# Reading an antibody interface with ThiS

The surface this antibody Fv covers on ThiS, a sulfur carrier protein from Bacillota, is a stretch of beta sheet and its adjoining loops. Glutamates lie beside exposed hydrophobic side chains, with a polar turn on one side and the glycine-rich tail on the other.

Target sequence: MITINGNKIVDADNIKLSDFLKREGYNFSMIAVECNGSIVPKTAYEEKLLEDGDSLEVVSFVGGG

Starting antibody: VH: EVTLKESGPALVKPTQTLTLTCTFSGFSLSTDAFSAGWIRQPPGKALEWLANINTNDNKHYNPSLKNRLTISKDTSKNQVVLTMTNMDPVDTATYYCARRRKLALDVWGQGTMVTVSS VL: DIQMTQSPSSLSASVGDRVTITCLASEDIDFVLAWYQQKPGKAPKLLIYAAARLQSGVPSRFSGSGSGTDYTLTISSLQPEDFATYYCQQLYSSAWTFGGGTKVEIK

Folding the sequences together gives this model.
């Protein structure tokens, strides 16, 4: 189980961050991702595996609408 | 509503160790994911980041002060603690704790003034 | 470490003026920048996060813009309560580096 913006999500551990972000419909160029208090650079999205207990903050640079 | 409150001594002598405690209310460090840190401000001067800690016990320190700082958490007391060794009069400042959320420090304590003098 | 250069260090302005404050980062911080307002004797208050997102409860006359290394805070029509010191902060790296501050004073 991981936490995204305060919401608990099951079945997201052991997958790539990039695959998770695609699954959730995020546009990589329009967001910043913080994992456990540290920014994940966009160049690392394809390499980072989400682990059980990870806490993510995904913040859009624009108001989305 | 989440609030933070700094506590510790108002006066410290040179060479002594300062211990500051940040107590969270309305938010549980034992059950909620968190990231928090300490910032100081000498009178009339700019804000200076000191250290931060998160739920996973990842810790980071200002490199100019790294050998003097220790940050820790006590989740059972809902507290984040900063220790700063070998205090000097130039360390006289207001010390703040703050919570990081959504890539910013969204909640700050009121600050505590620490004076370092004989 | 990422250095933040904030300018100007101070400015004088009148009520109703448009005020612009800039921050330059020593390297790309990918919009991970916040702006704070601080009044004397008070803790800083968050105004803007993620470079351009307005914090809840902050008046719409405040706005943020920029990308890469160059960021700007704008107050579209200065009000009496806006005379304060403003700080930028990068949170892209593990070090939470602040700019040097901009004091906005009454003309």
């Amino acid at each position: 189980m991981i936490t995204i913006n305060g919401n608990k999500i099951v079945d997201a551990d052991n997958i790539k961050l990039s695959d998770f972000l695609k699954r959730e419909g995020y546009n990589f160029s329009m967001i910043a991702v913080e994992c456990n208090g540290s920014i994940v650079p966009k160049t690392a999205y394809e390499e980072k595996l989400l682990e059980d207990g990870d806490s993510l903050e995904v913040v859009s640079f624009v108001g989305g609408g | 509503e989440v609030t933070l409150k700094e506590s510790g001594p108002a006066l410290v002598k040179p060479t002594q160790t300062l211990t500051l405690t940040c107590t969270f209310s309305g938010f549980s460090l034992s059950t909620d994911a968190f990231s928090a840190g300490w910032i100081r401000q000498p009178p009339g001067k700019a804000l200076e980041w000191l250290a931060n800690i998160n739920t996973n016990d990842n810790k980071h320190y200002n490199p100019s002060l790294k050998n003097r700082l220790t940050i820790s958490k006590d989740t059972s007391k809902n507290q984040v603690v900063l220790t700063m060794t070998n205090m000097d009069p130039v360390d006289t400042a207001t010390y703040y704790c703050a919570r990081r959320r959504k890539l910013a420090l969204d909640v700050w304590g009121q600050g505590t003034m620490v004076t370092v003098s004989s | 470490d990422i250095q933040m250069t904030q300018s100007p260090s101070s400015l004088s302005a009148s009520v109703g003026d448009r005020v612009t404050i800039t921050c330059l980062a020593s390297e790309d911080i990918d919009f991970v920048l916040a702006w704070y307002q601080q009044k004397p004797g008070k803790a800083p208050k968050l105004l803007i996060y993620a470079a351009a997102r307005l914090q809840s409860g902050v008046p719409s006359r405040f706005s943020g813009s920029g990308s890469g290394t160059d960021y700007t805070l704008t107050i579209s029509s200065l009000q009496p309560e806006d005379f304060a010191t403003y700080y930028c902060q990068q949170l892209y790296s593990s070090a939470w580096t602040f700019g040097g501050g901009t004091k906005v004073e009454i003309k």

All structures and binding outcomes here are predicted rather than measured. Residues are numbered sequentially along each chain, not by an antibody scheme.

At the start, heavy-chain R100 and R101 form salt bridges with target E34 and E57, respectively, while heavy-chain N54 and N56 hydrogen-bond to target N36. The light chain covers target I39, V59 and F61.

## Heavy-chain S35->N and L103->V

The predicted affinity conferred by heavy-chain S35->N and L103->V exceeds that of the starting design. In CDR-H1, serine has no steady contact, whereas the longer asparagine hydrogen-bonds to the backbone of target G37. In CDR-H3, leucine lies against target E34, I39 and V59, while valine retains only V59. Either substitution could supply the gain, and both carry forward.

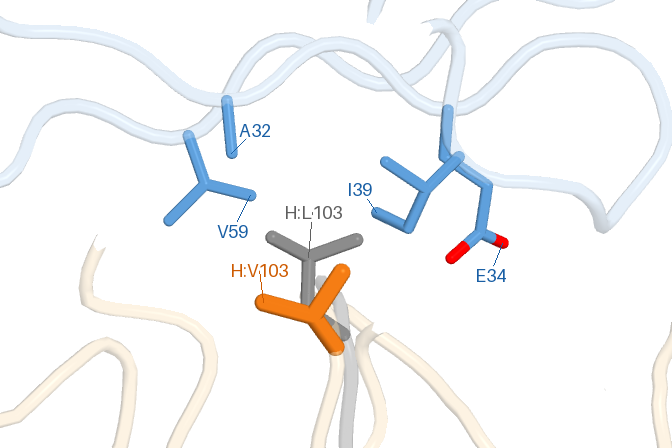
Heavy-chain L103->V beside target A32, E34, I39 and V59, with the old side chain gray, the new one orange and target residues blue. These views use one predicted model apiece and draw its polar contacts as dashes; only those that persist from model to model count as bonds in the text.

## Heavy-chain R100->L

The heavy-chain R100->L mutant is predicted to be a weaker binder than the best design so far. Leucine gives up the CDR-H3 salt bridge to target E34 and only grazes E34, G37 and I39. The pose shifts, losing hydrogen bonds to target N36 and E57 despite gaining one to S38. The charge pair probably helps anchor the antibody.

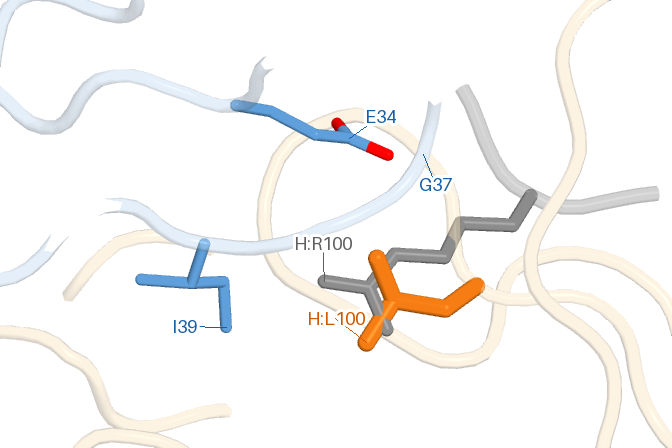
Heavy-chain R100->L beside target E34, G37 and I39.

## Heavy-chain K102->R and V103->L

With heavy-chain K102->R and V103->L, modelled binding is about as strong as in the best design so far. Arginine keeps lysine's backbone hydrogen bond to target E57 but loses its packing against V59. Leucine regains target E34 and I39. The changes may offset each other or simply matter little, and neither is kept.

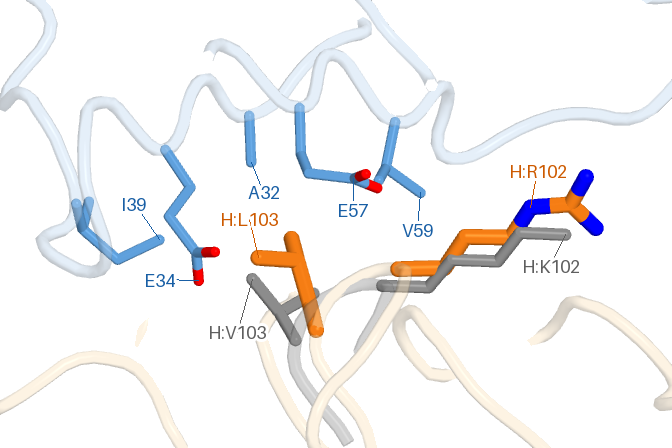
Heavy-chain K102->R and V103->L beside target A32, E34, I39, E57 and V59.

## Heavy-chain N56->Y and R101->Y

Against the best design so far, the mutant with heavy-chain N56->Y and R101->Y loses heavily on predicted affinity. Beforehand, N56 in CDR-H2 only brushes target N36, and R101 in CDR-H3 only brushes target E57. With both bulky tyrosines the antibody cannot be placed reliably, so contacts cannot explain the loss.

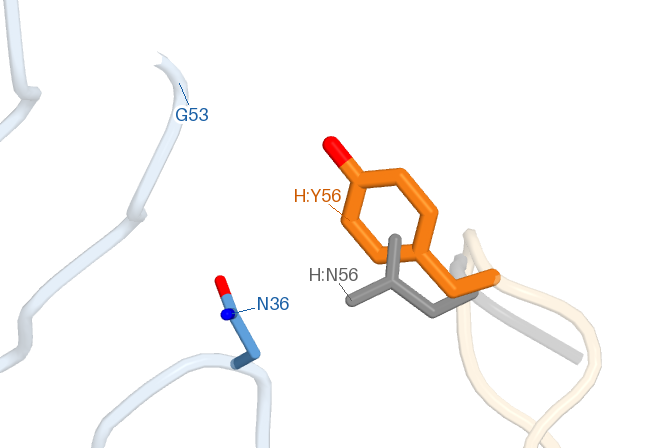
Heavy-chain N56->Y, laid onto the earlier design's pose, beside target N36 and G53.

## Heavy-chain K102->R and light-chain Y49->F

With heavy-chain K102->R and light-chain Y49->F, predicted affinity improves over the best design so far. Arginine preserves the backbone hydrogen bond to target E57 and the packing against V59. Phenylalanine, in the framework, meets V59 as tyrosine does. Shedding the hydroxyl may suit that hydrophobic spot, but the unchanged contacts do not reveal which substitution helps. Both carry forward.

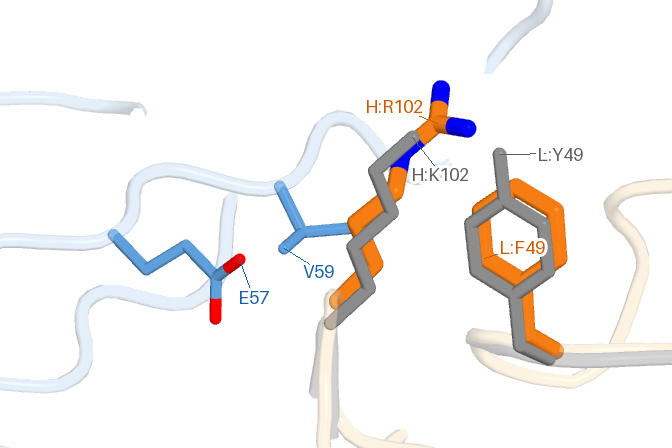
Heavy-chain K102->R and light-chain Y49->F beside target E57 and V59.

## Light-chain F31->H

Where light-chain F31->H is made, predicted affinity climbs above that of the best design so far. Either ring at this CDR-L1 position rests against target F61, so the contacts alone do not explain the gain. Histidine's smaller, more polar ring may suit the site better, and it carries forward.

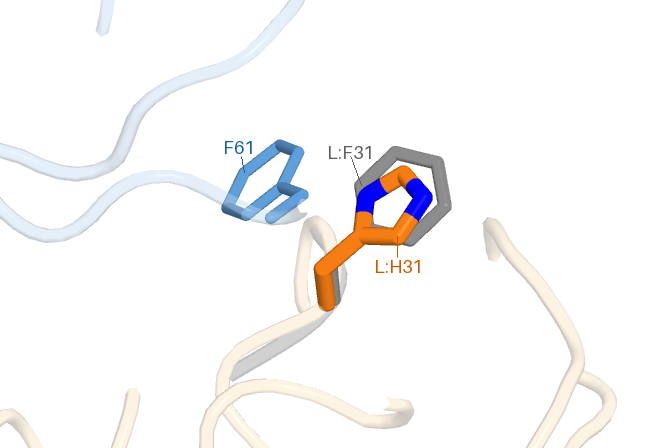
Light-chain F31->H beside target F61.

## Light-chain A50->I and Y92->E

The computed affinity conferred by light-chain A50->I and Y92->E trails that of the best design so far. In CDR-L2, isoleucine presses against target V59 and F61, which alanine only skims, but heavy-chain R102 and V103 lose V59. In CDR-L3, glutamate gives up most of tyrosine's contact with target I39. Crowding, or a charge beside a hydrophobic residue, could be responsible.

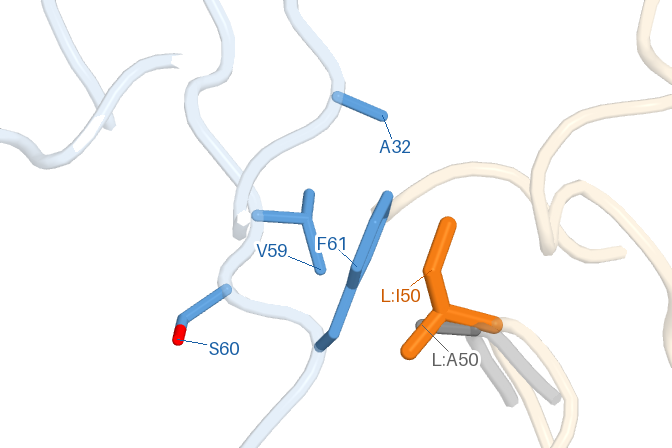
Light-chain A50->I beside target A32, V59, S60 and F61.

## Heavy-chain R100->Y and R102->L

The mutant with heavy-chain R100->Y and R102->L is expected to bind more weakly than the best design so far. Tyrosine lies against target E34 and E57, replacing the E34 salt bridge with a hydrogen bond. Leucine keeps the backbone bond to target E57 but trades V59 for N5. Losing positive charge near the glutamates is a plausible cause.

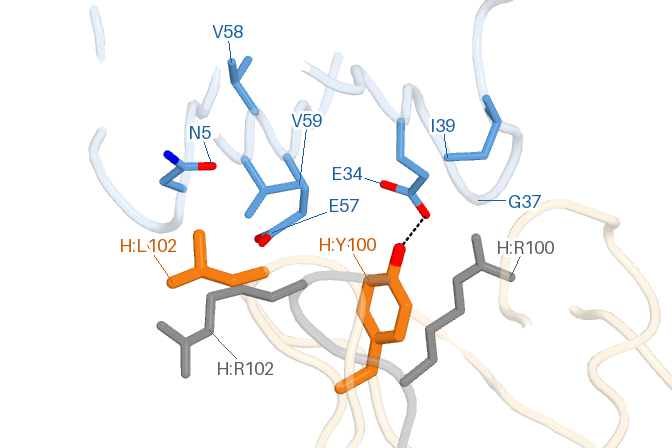
Heavy-chain R100->Y and R102->L beside target N5, E34, E57 and V59.

## Heavy-chain R100->Y and R101->H

With heavy-chain R100->Y and R101->H, the modelled bond with the target is weaker than in the best design so far. Tyrosine again offers target E34 a hydrogen bond in place of a salt bridge, and histidine loses arginine's faint contact with E57. Hydrogen bonds elsewhere to target N36 and E57 also disappear. A neutral donor seems an incomplete replacement for arginine, though neither substitution is isolated.

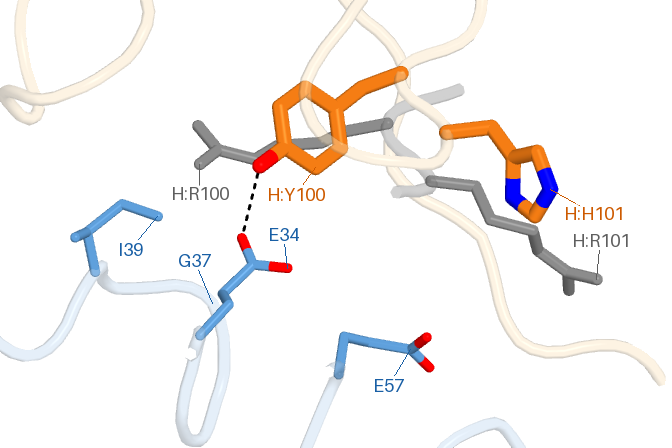
Heavy-chain R100->Y and R101->H beside target E34, G37, I39 and E57.

## Heavy-chain R100->F

Against the best design so far, heavy-chain R100->F loses by a wide margin on predicted affinity. The ring sits against target E34 and E57 but offers neither charge nor a hydrogen bond, and heavy-chain N54 loses its bond to the target N36 backbone. Covering carboxylates without a polar partner is probably costly.

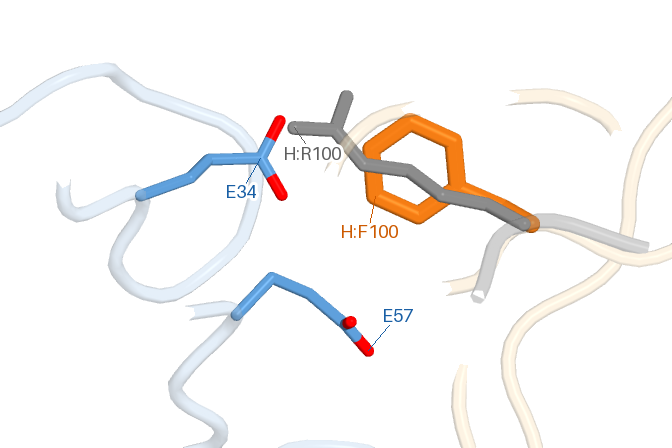
Heavy-chain R100->F beside target E34 and E57, with the old binder laid onto the new pose.

## Heavy-chain R101->H and light-chain V32->Y

With heavy-chain R101->H and light-chain V32->Y, predicted affinity is greatly diminished versus the best design so far. Histidine makes fuller contact with target E57, and tyrosine in CDR-L1 reaches target A32 as well as I39. However, hydrogen bonds elsewhere to target N36, E57 and V62 are lost, suggesting that the new packing disturbs the wider fit.

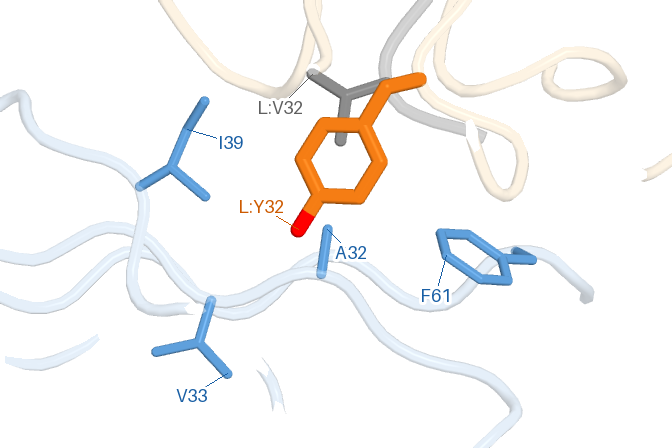
Light-chain V32->Y beside target A32, V33, I39 and F61.

## Light-chain V32->L

Where light-chain V32->L is made, computed affinity falls below that of the best design so far. Leucine keeps target I39 and adds A32, and heavy-chain V103 also reaches I39. The added contacts do not explain the loss, but this result and the tyrosine mutant suggest limited room for anything larger than valine.

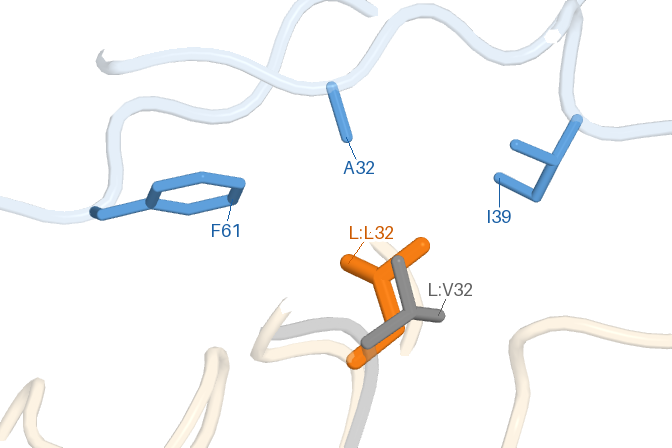
Light-chain V32->L beside target A32, I39 and F61.

## Heavy-chain R101->Y and light-chain H31->I

The predicted affinity conferred by heavy-chain R101->Y and light-chain H31->I falls far short of that of the best design so far. The original arginine grazes target E57 and the histidine rests on F61, but the mutant has no dependable pose to compare. Both mutants containing heavy-chain Y101 behave this way, which casts suspicion on it without isolating it.

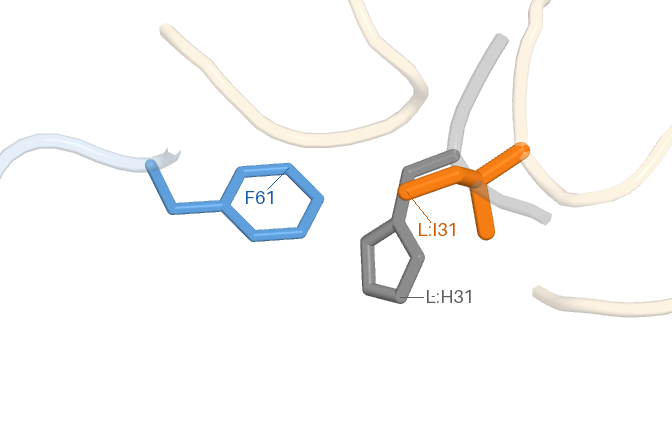
Light-chain H31->I beside target F61.

## Light-chain H31->W

The light-chain H31->W mutant is predicted to be a much weaker binder than the best design so far. Tryptophan still meets target F61, so no lost contact accounts for the drop. Histidine outperforms both phenylalanine and tryptophan here, consistent with a preference for a small, polar ring.

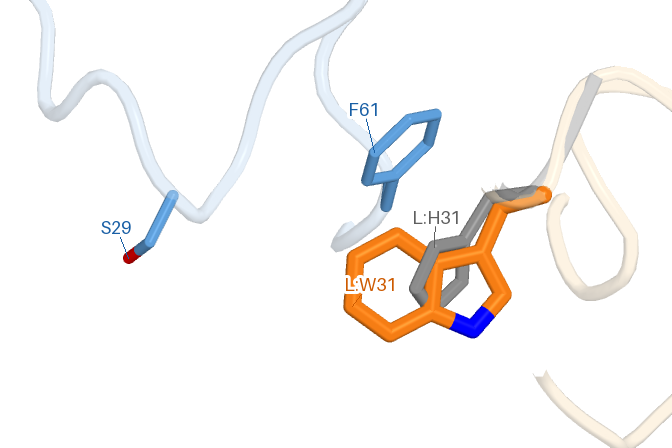
Light-chain H31->W beside target S29 and F61.

## Heavy-chain V103->L and light-chain H31->F

With heavy-chain V103->L and light-chain H31->F, modelled binding is far weaker than in the best design so far. Both restore starting residues: leucine adds target E34 to its V59 contact, and phenylalanine stays against F61. The earlier single substitution suggests that removing histidine explains some of the loss, while leucine's share is uncertain.

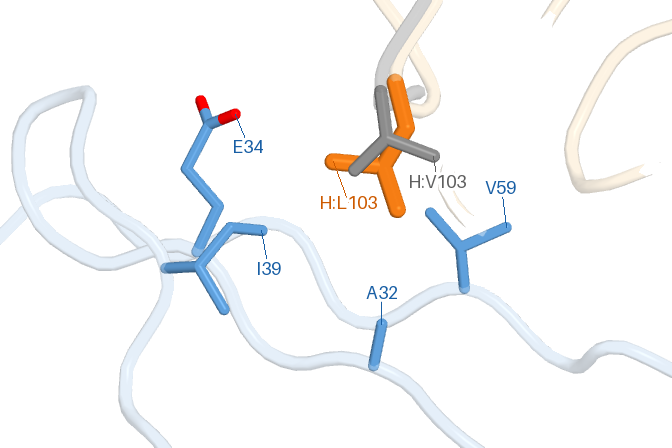
Heavy-chain V103->L beside target A32, E34, I39 and V59.

## Heavy-chain R102->I and light-chain F49->K

Against the best design so far, the mutant with heavy-chain R102->I and light-chain F49->K loses badly on predicted affinity. Isoleucine preserves arginine's contacts with target E57 and V59. Lysine abandons V59, and light-chain R53 loses its hydrogen bond to the target V62 backbone. Swapping a hydrophobic ring for a charge is a likely cause, although isoleucine may contribute.

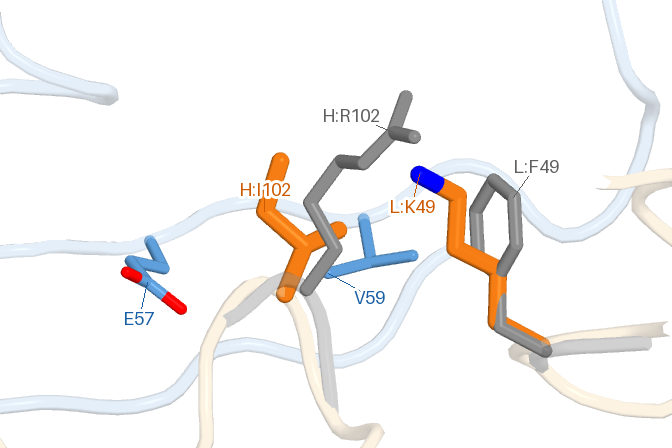
Heavy-chain R102->I and light-chain F49->K beside target E57 and V59.

## Heavy-chain R102->L and light-chain Y92->L

With heavy-chain R102->L and light-chain Y92->L, expected affinity is diminished versus the best design so far. The heavy-chain leucine retains target E57 and V59, and the light-chain leucine retains I39, but light-chain V32 loses its own contact with I39. Looser packing there may matter, though the contacts offer only a partial explanation.

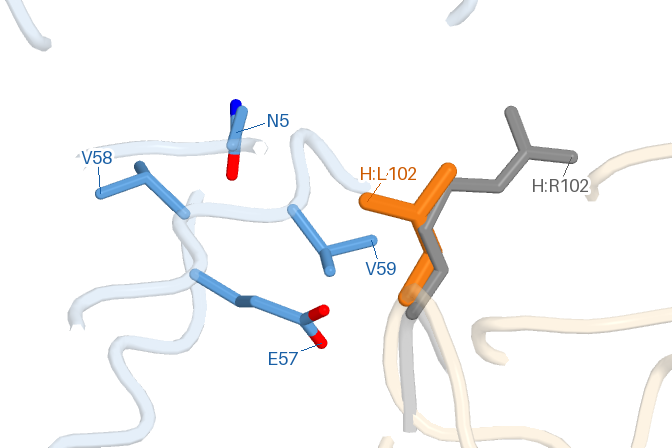
Heavy-chain R102->L beside target N5, E57, V58 and V59.

## Light-chain R53->L

Where light-chain R53->L is made, predicted affinity drops below that of the best design so far. This CDR-L2 arginine hydrogen-bonds to the backbone of target S60 and V62 and lies along F61, V62 and G63. Leucine keeps only F61, probably because it lacks the reach and hydrogen-bond donors to hold the tail.

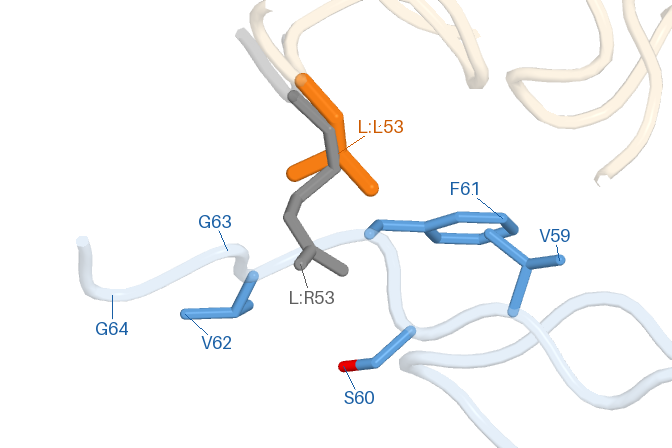
Light-chain R53->L beside target S60, F61, V62 and G63.

## What ThiS wants from a binder

The best design overall combines heavy-chain S35->N, K102->R and L103->V with light-chain F31->H and Y49->F. It is predicted to bind far better than the start, with a confidently modelled interface.

Final antibody: VH: EVTLKESGPALVKPTQTLTLTCTFSGFSLSTDAFNAGWIRQPPGKALEWLANINTNDNKHYNPSLKNRLTISKDTSKNQVVLTMTNMDPVDTATYYCARRRRVALDVWGQGTMVTVSS VL: DIQMTQSPSSLSASVGDRVTITCLASEDIDHVLAWYQQKPGKAPKLLIFAAARLQSGVPSRFSGSGSGTDYTLTISSLQPEDFATYYCQQLYSSAWTFGGGTKVEIK

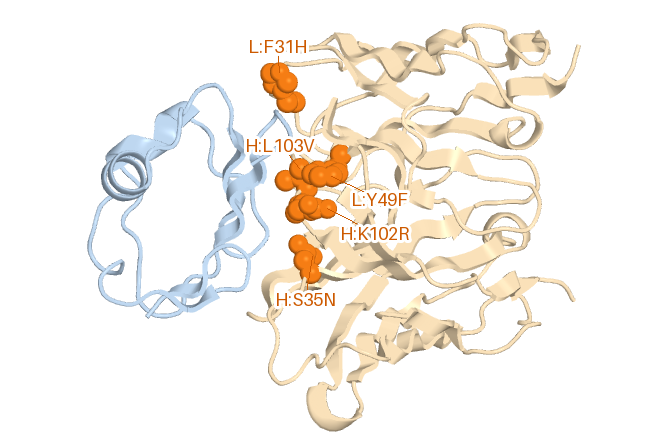
The final complex, with the target pale blue, the binder pale orange and side chains that differ from the start as orange spheres.

The predictions favor polar anchors around compact hydrophobic packing. The best-supported anchors are arginines: heavy-chain R100 pairs with target E34, and light-chain R53 holds the backbone of the target's tail. Heavy-chain R102 bonds to target E57 through a backbone hydrogen bond, heavy-chain N54 and N56 engage target N36, and light-chain D30, never varied, pairs with target K42.

For packing, the favored design places heavy-chain V103 and light-chain F49 against target V59, and light-chain V32 and Y92 against target I39. Beside target F61, histidine is the preferred ring at light-chain position 31.

The predictions argue against hydrophobic replacements for either anchoring arginine and against extra bulk at light-chain positions 31 and 32. More tentatively, since the evidence comes from paired substitutions, they disfavor rings at heavy-chain 101, aliphatic residues at heavy-chain 102, and charges at light-chain 49 and 92. On this surface, added contact alone is a poor guide to predicted affinity.